Fitting a small helical binder to the surface of a carrier domain

The target is a carrier domain-containing protein from Pseudomonadota, a small helical protein. Carrier domains ferry chemical intermediates between enzymes on a flexible arm. The binder is a 78-residue minibinder, also built mostly from helices. Every structure and every outcome below is computed, and nothing here has been measured in a laboratory.

Target sequence: MQLNFENLRPQIAKALDIDPADLEPTTILSGNEKWDSFAVLSVVALVTEHTGKQLTLPDVAKLGAVSDLVGLVQKLKGN
Starting binder sequence: SNSVSQKKIKKLLEKLLKEVEEHPEYPPAKIMIKIIKRLLKDEEYFRKNPRRLYRMLEIYAKEVPDSEAAKEIKKLLQ

Predicted complex (target, then binder):
């Protein structure tokens, strides 16, 4: 399965507790009021589920927008 | 009802906190400890995040399914 924005949209929206239809690649993470400890926890779990890799807090701090998260998942999944 | 339900959930959170603190190698442990401690300390935070609290419980029960807390979470969520 291809790990792209549209395939990840439902899980990312669930992590942010928003309607999937409202999610865009440009939706900010850092600075968004929905980007809190619960959202971070859900994102860490999501990345581990798809990649087997465990994000650190510095890794999470670098995520500015949803497209950064999608790119990170793709990068960590690799080959 | 309300106060009894809240008391039951807070007892579960205390058990979960103990389990997670005993397993710092569990990758979400540090984040989860922070959330749980705030949920137990801050009544408004507890009351205004019910859906997200249950989501955290679901994550733990999926990732650590054989633990005592996970078994209680499964009962709660059914």
């Amino acid at each position: 399965m291809q790990l792209n924005f549209e395939n990840l949209r439902p899980q990312i929206a669930k992590a942010l507790d928003i309607d999937p239809a409202d999610l865009e690649p440009t939706t900010i993470l850092s600075g968004n009021e929905k980007w809190d400890s619960f959202a971070v926890l859900s994102v860490v779990a999501l990345v581990t589920e798809h990649t087997g890799k465990q994000l650190t807090l510095p890794d999470v701090a670098k995520l500015g927008a949803v497209s950064d998260l999608v790119g990170l998942v793709q990068k960590l999944k690799g080959n | 009802s309300n106060s009894v339900s809240q008391k039951k959930i807070k007892k579960l959170l205390e058990k979960l906190l103990k389990e997670v603190e005993e397993h710092p190698e569990y990758p979400p442990a540090k984040i989860m400890i922070k959330i749980i401690k705030r949920l137990l300390k801050d009544e408004e935070y507890f009351r205004k995040n019910p859906r997200r609290l249950y989501r955290m419980l679901e994550i733990y029960a999926k990732e650590v399914p054989d633990s005592e807390a996970a078994k209680e979470i499964k009962k709660l969520l059914q």

The site poses a mixed chemical problem. Its middle is greasy: target residues F38 and L41 offer hydrophobic surface, with L57 and A45 nearby. Around this lie polar and charged groups, including target Q54, S37 and S42, the acids D17, D36 and E49, and the base K14. A binder has to cover the greasy part with side chains of the right size and also satisfy the charges at the rim.

The starting binder does this mainly with two helices. From helix 2, P28, I31, M32, I35 and L39 lean on L41, F38 or both, while P27 rests against Q54. From helix 4, R51 pairs with D17, R52 with D36 and K62 with E49, while M56 and I59 add hydrophobic contact. R55 lies against K14, a residue of the same charge. Y45 and N49, between these helices, both touch F38.

Each variant below is compared with the parent, meaning the best design so far. Mutations join the parent only when the variant is predicted to be better.

1. The first variant is V64->R, which puts a long, positively charged side chain in place of a small hydrophobic one. V64 sits in a loop after helix 4 and has no steady contact with the target. The binder with V64->R is predicted to outbind the parent, by a plain margin, and R64 is carried forward. R64 itself makes no steady contact either. Elsewhere, I31 gains contact with V40 and I59 loses S42, small shifts that do not clearly explain the gain.

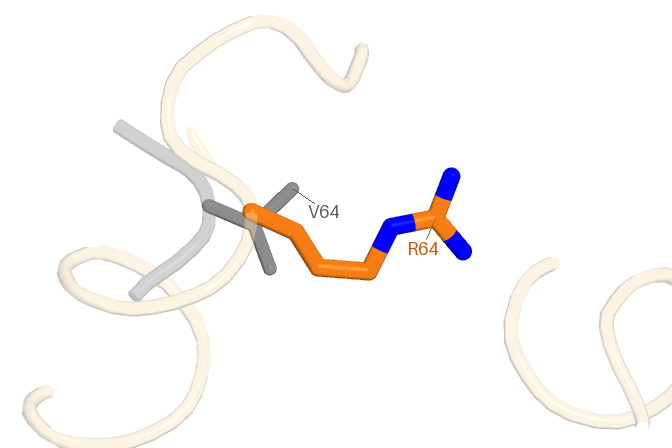
Close-up of V64->R, with the old side chain in gray and the new one in orange; no target residue, which would be blue, is close enough to be drawn. Each close-up shows one of several predicted models, with close polar atoms joined by dashes; the text counts only contacts that most of the models share.

2. Next is L39->N, which swaps a greasy side chain for a polar one. L39 sits in helix 2 and packs against target F38. If L39->N is applied to the parent, predicted binding goes down by a large amount, so L39 stays. The model no longer places the binder with any confidence, so there are no new contacts to read. A likely reason is that a polar amide is a poor partner for the aromatic ring of F38.

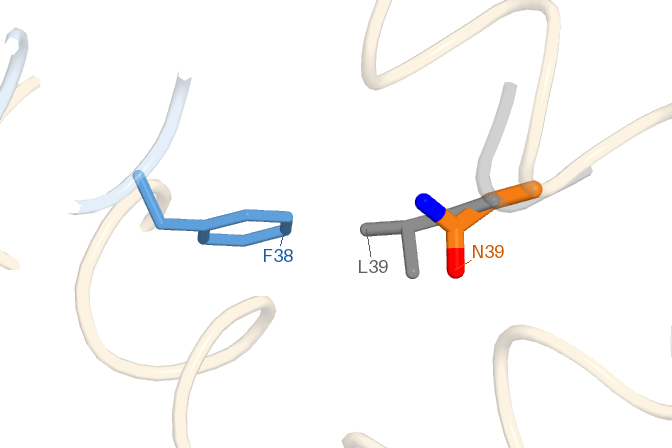
Close-up of L39->N beside target residue F38.

3. P27->L replaces a rigid proline with a longer, flexible aliphatic side chain. P27 lies in helix 2 and touches target Q54. Computed against the parent, P27->L comes out positive for binding, again by a plain margin, and L27 is carried forward. The new leucine reaches T56 and L57, and neighboring P28 gains contact with V44. The added hydrophobic surface probably helps, since L57 is itself greasy.

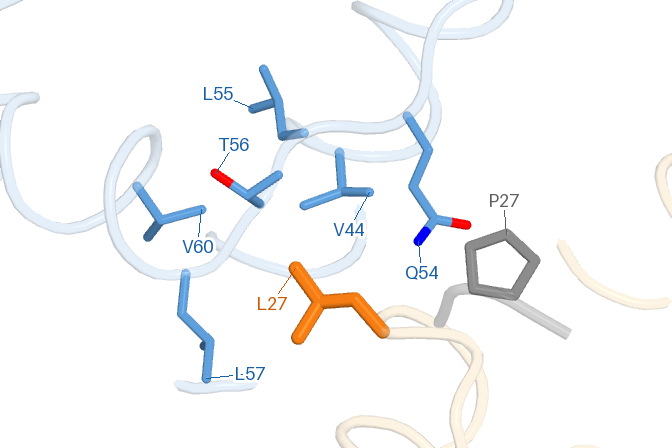
Close-up of P27->L with target residues V44, Q54, L55, T56, L57 and V60.

4. This variant combines I31->H + I35->K + L53->Y. In the parent, I31 packs on S37, V40 and L41, and I35 on S37 and F38, both from helix 2. L53, in helix 4, only grazes F38. Computationally, the binder carrying all three binds far less favorably than the parent, and none is kept. No reliable placement emerges. Putting polar or charged groups where two isoleucines cover greasy surface is a plausible cause, but the three mutations cannot be separated here.

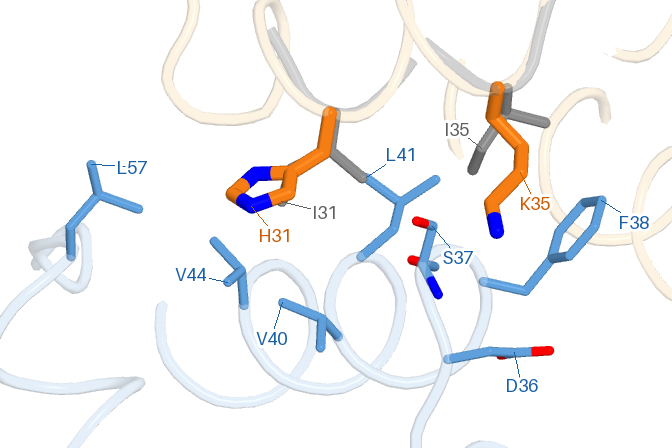
Close-up of I31->H + I35->K, with the variant laid onto the earlier design's pose, near target residues S37, F38, V40 and L41.

5. L53->A trims one side chain in helix 4 to a methyl group. L53 makes only marginal contact with target F38. The binder with L53->A is predicted to underperform the parent by a wide margin, so L53 stays. The model again finds no dependable pose. So slight a contact does not account for so large a loss; the leucine may matter more for packing within the binder, though the contacts cannot show this.

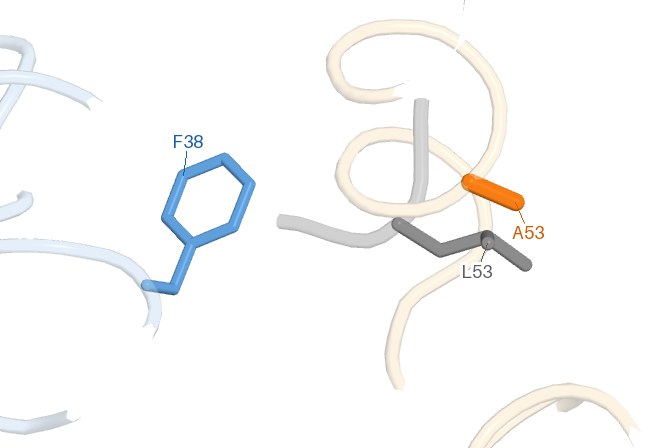
Close-up of L53->A beside target residue F38.

6. E22->K reverses a charge in helix 1, from negative to positive. E22 has no steady contact with the target. If E22->K is applied to the parent, predicted binding goes up plainly, and K22 is carried forward. K22 does not touch the target either. The one recorded change is that R55 now lies close to K14, a pairing of like charges that should not help, so the contacts leave this gain unexplained.

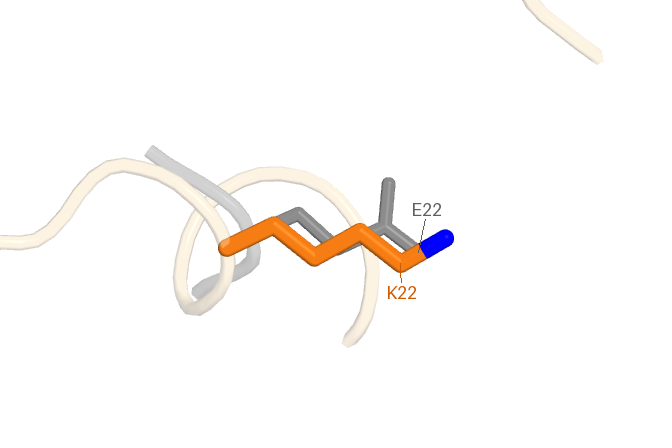
Close-up of E22->K, with no target residue close enough to be drawn.

7. Here M32->Q + R52->E + L53->R are made together. M32, in helix 2, packs on target L41. R52, in helix 4, forms a salt bridge with D36 and also packs on F38, while L53 hardly meets F38. Computed against the parent, the trio is strongly negative for binding, and the parent is unchanged. No trustworthy pose remains. Reversing the charge opposite D36 would be expected to hurt, but the blame cannot be divided among the three.

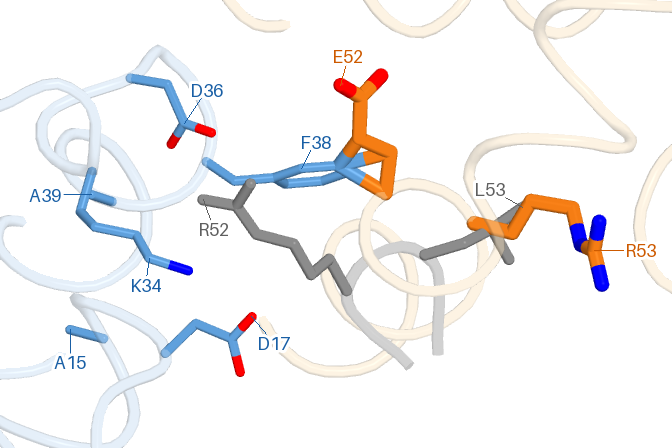
Close-up of R52->E + L53->R with target residues A15, D17, K34, D36, F38 and A39.

8. Y26->F removes a single hydroxyl group. Y26 sits in the loop just before helix 2 and packs on target Q54. Computationally, the binder carrying Y26->F binds much less favorably than the parent, so Y26 stays. F26 still packs on Q54, and P28 now does too, but N49 loses F38. The lost polar group may matter beside a polar glutamine, although the contacts only partly support so large a drop.

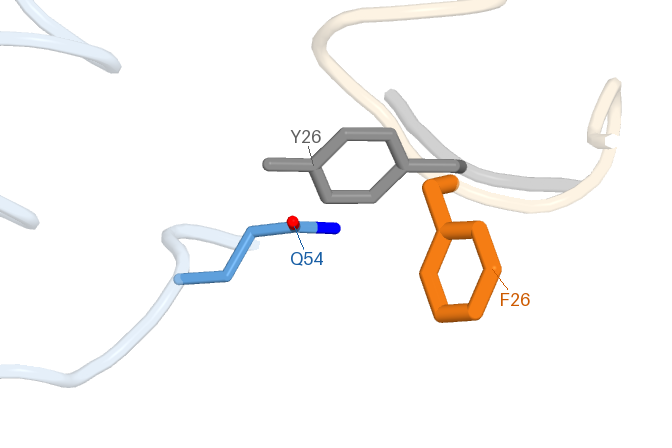
Close-up of Y26->F beside target residue Q54.

9. A29->M lengthens a small side chain in helix 2. A29 has no steady contact with the target. The binder with A29->M is predicted to match the parent, and the mutation is not carried forward. M29 finds no steady partner on the target, which fits the flat result.

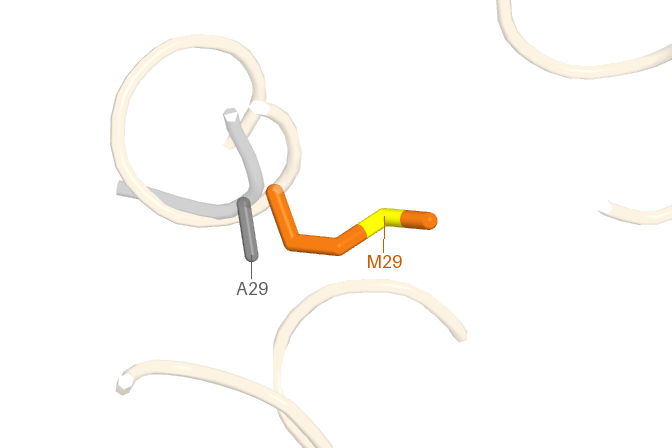
Close-up of A29->M, with no target residue close enough to be drawn.

10. L53->A returns, this time on a parent that also carries K22. L53 still only brushes F38. If L53->A is applied to this parent, predicted binding again goes down by a large amount, and L53 stays. This time a pose can be read. A53 has no steady contact, I35 gains L41 and R55 gains F38, but P28 loses V44, I31 loses V40 and Y45 loses F38. Losing bulk at position 53 seems to disturb contacts made by other residues.

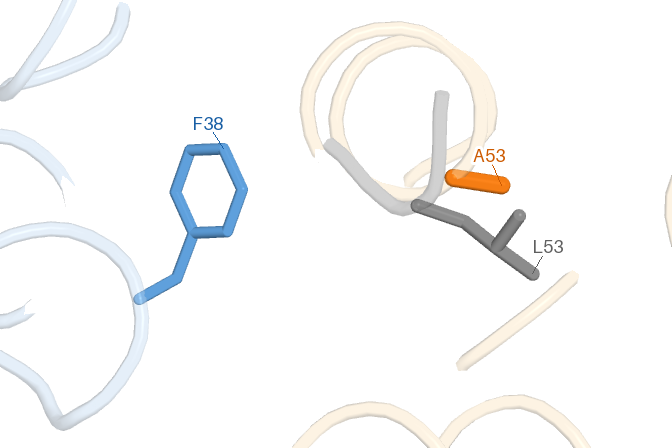
Close-up of L53->A, on the parent with K22, beside target residue F38.

11. Y45->F takes the hydroxyl from another tyrosine, this one in helix 3. Y45 packs on target F38. Computed against the parent, Y45->F is negative for binding, by a plain rather than a large margin, so Y45 stays. F45 keeps its contact with F38, but N49 loses its own. Ring packing alone therefore appears insufficient, and the tyrosine's polar group probably contributes something, directly or indirectly.

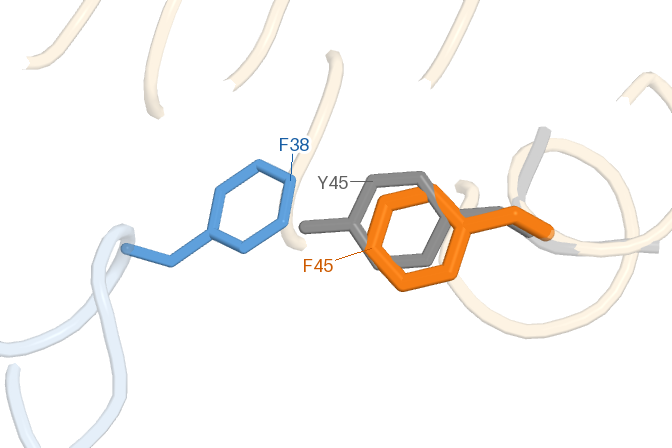
Close-up of Y45->F beside target residue F38.

12. This variant joins P28->F + R52->E + I59->V. P28 packs on target V44. R52 pairs with D36 and packs on F38, and I59, in helix 4, packs on L41, S42 and A45. Computationally, the binder carrying the three binds far less favorably than the parent, and none is kept. F28 adds contact with L41, and E58 gains a salt bridge with K14. Against that, E52 now sits near D36 with the same negative charge, V59 loses A45, and Y45 and N49 both lose F38. The repulsion at D36 is a likely contributor, though not an isolated one.

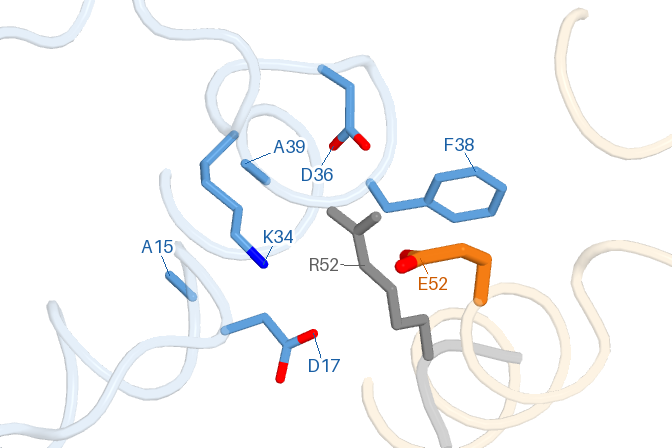
Close-up of R52->E with target residues A15, D17, K34, D36, F38 and A39.

13. L27->Y puts a large aromatic ring where the parent's leucine packs on T56 and L57. The binder with L27->Y is predicted to fall far short of the parent, so L27 stays. Y27 packs on V44 and Q54 instead. P28 gains L41, but Y26 loses Q54, I31 loses V40 and N49 loses F38. The ring is probably too bulky to take the leucine's place.

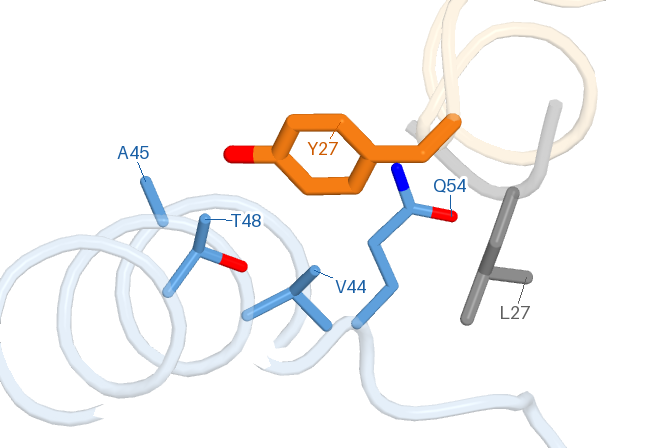
Close-up of L27->Y, with the old binder laid onto the new pose, near target residues V44, A45, T48 and Q54.

14. L27->I is a much gentler change at the same position, with the same atoms in a differently branched side chain. The parent's L27 still packs on T56 and L57. If L27->I is applied to the parent, predicted binding goes down by a large amount, and L27 stays. I27 only skims Q54, L55 and T56 and loses L57. The shape of the side chain, not just its greasiness, seems to count here.

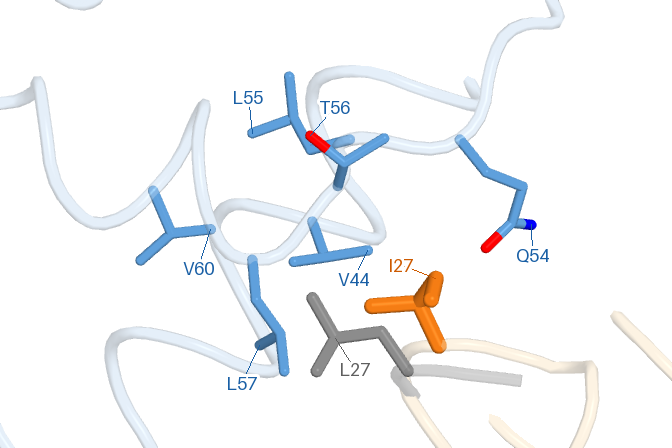
Close-up of L27->I with target residues V44, Q54, L55, T56, L57 and V60.

15. L39->R places a long positive side chain where L39 packs on target F38. Computed against the parent, L39->R is strongly negative for binding, so L39 stays. R39 has no steady contact. F46 moves onto F38, but Y45 and N49 leave it, and R51 loses its salt bridge with D17. As with asparagine, a polar group seems a poor substitute for leucine beside F38.

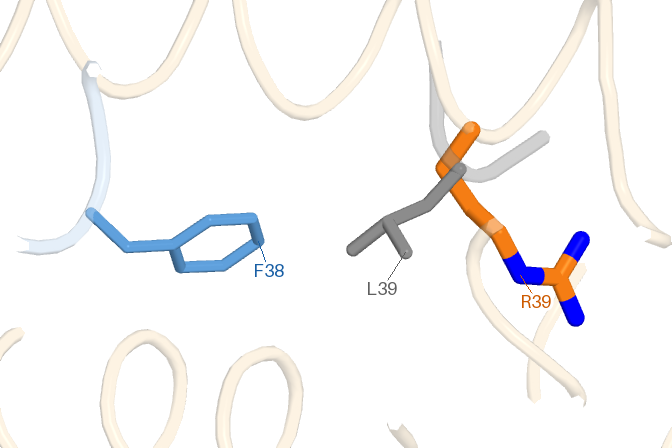
Close-up of L39->R beside target residue F38.

16. K34->V trades a charged side chain in helix 2 for a small hydrophobic one. K34 has only marginal contact with target S37. Computationally, the binder carrying K34->V binds comparably to the parent, and the mutation is not carried forward. V34 grazes S37 just as lightly, and I35 gains contact with L41. A position so lightly engaged appears to tolerate either kind of side chain.

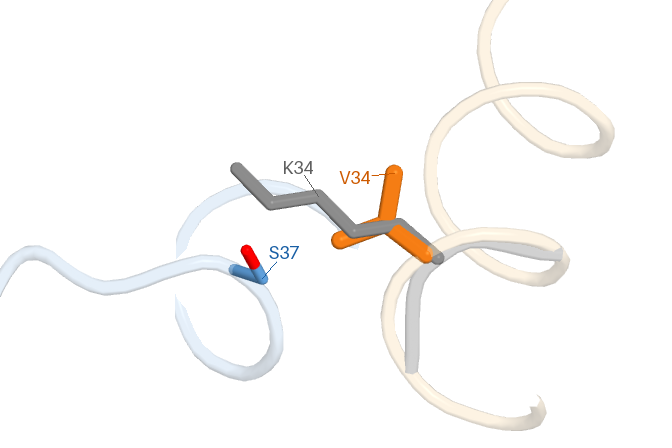
Close-up of K34->V beside target residue S37.

17. Now Y26->E + L27->I + Y54->K are combined. Y26 packs on Q54 and L27 on T56 and L57, while Y54, in helix 4, has no steady target contact. The binder with this trio is predicted to match the parent, and none is carried forward. E26 scarcely meets Q54. I27 packs on Q54 and L57, and its backbone hydrogen-bonds to Q54. P28 also reaches Q54. Isoleucine at position 27 thus looks tolerable in this company, though which partner mutation offsets its cost is unclear.

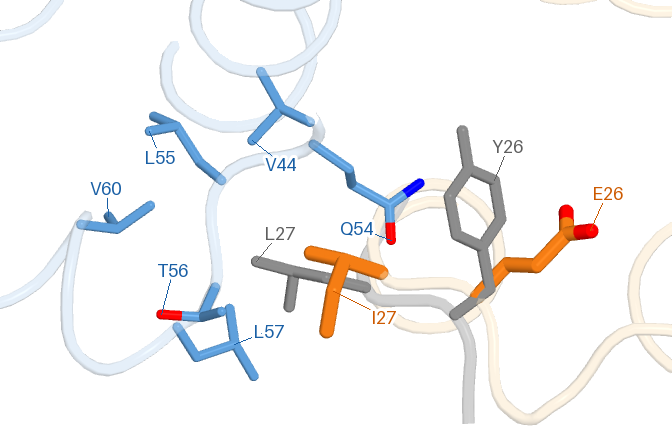
Close-up of Y26->E + L27->I with target residues V44, Q54, L55, T56, L57 and V60.

18. Y26->N + I31->L + R55->E are made together. Y26 packs on Q54, and I31 on S37, V40 and L41. R55 packs on K14 despite their matching charges. If the three are applied to the parent, predicted binding goes up plainly, and all three are carried forward. N26 and L31 keep the contacts of the residues they replace. E55 hydrogen-bonds to S42, R51 hydrogen-bonds to the backbone of K14, P28 gains Q54 and I35 gains L41. Removing the like charge beside K14 is a reasonable part of the explanation, but the gain belongs to the set.

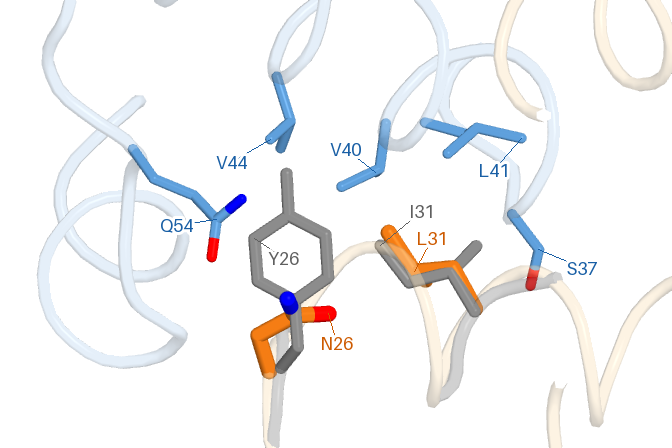
Close-up of Y26->N + I31->L with target residues S37, V40, L41, V44 and Q54.

The best design overall is this last parent, which carries E22->K, Y26->N, P27->L, I31->L, R55->E and V64->R. It is predicted to bind far better than the starting binder, and the model is confident of its interface.

Final binder sequence: SNSVSQKKIKKLLEKLLKEVEKHPENLPAKLMIKIIKRLLKDEEYFRKNPRRLYEMLEIYAKERPDSEAAKEIKKLLQ

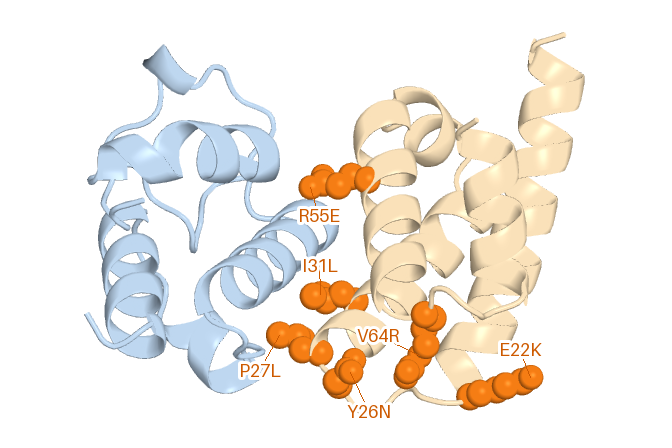
The whole final complex, with the target in pale blue, the binder in pale orange, and the side chains that differ from the start as orange spheres.

What does this target want from a binder? The predictions favor a greasy strip along helix 2, held against target F38, L41, V40 and L57. Position 39 needs a hydrophobic side chain: leucine serves, while asparagine and arginine each cost a great deal alone. Position 27 favors leucine. Tyrosine and isoleucine both fail there alone, although isoleucine passes in one combination. Leucine works at position 31 within the winning set, and M32 and I35 pack well as they are. Polar replacements at these three appear only in failing groups, so the case against them is suggestive.

Around the strip, polarity matters. Position 45 favors tyrosine over phenylalanine. Position 26 does poorly with phenylalanine, yet accepts glutamate or asparagine in combinations, which hints that it needs a polar group near Q54. In helix 4, R51 answers D17 and R52 answers D36. Glutamate at position 52 appears in two failing groups, so keeping arginine is the safer choice. Near K14, the best design carries glutamate at position 55 rather than another positive charge.

Two cautions remain. L53 hardly touches the target, yet alanine there is costly in both tests, so a residue with little contact is not always free to change. And R64 and K22 each come with a predicted gain without touching the target. Both add positive charge, and the target has more acidic than basic residues, so a long-range attraction is possible, but the contacts do not demonstrate it.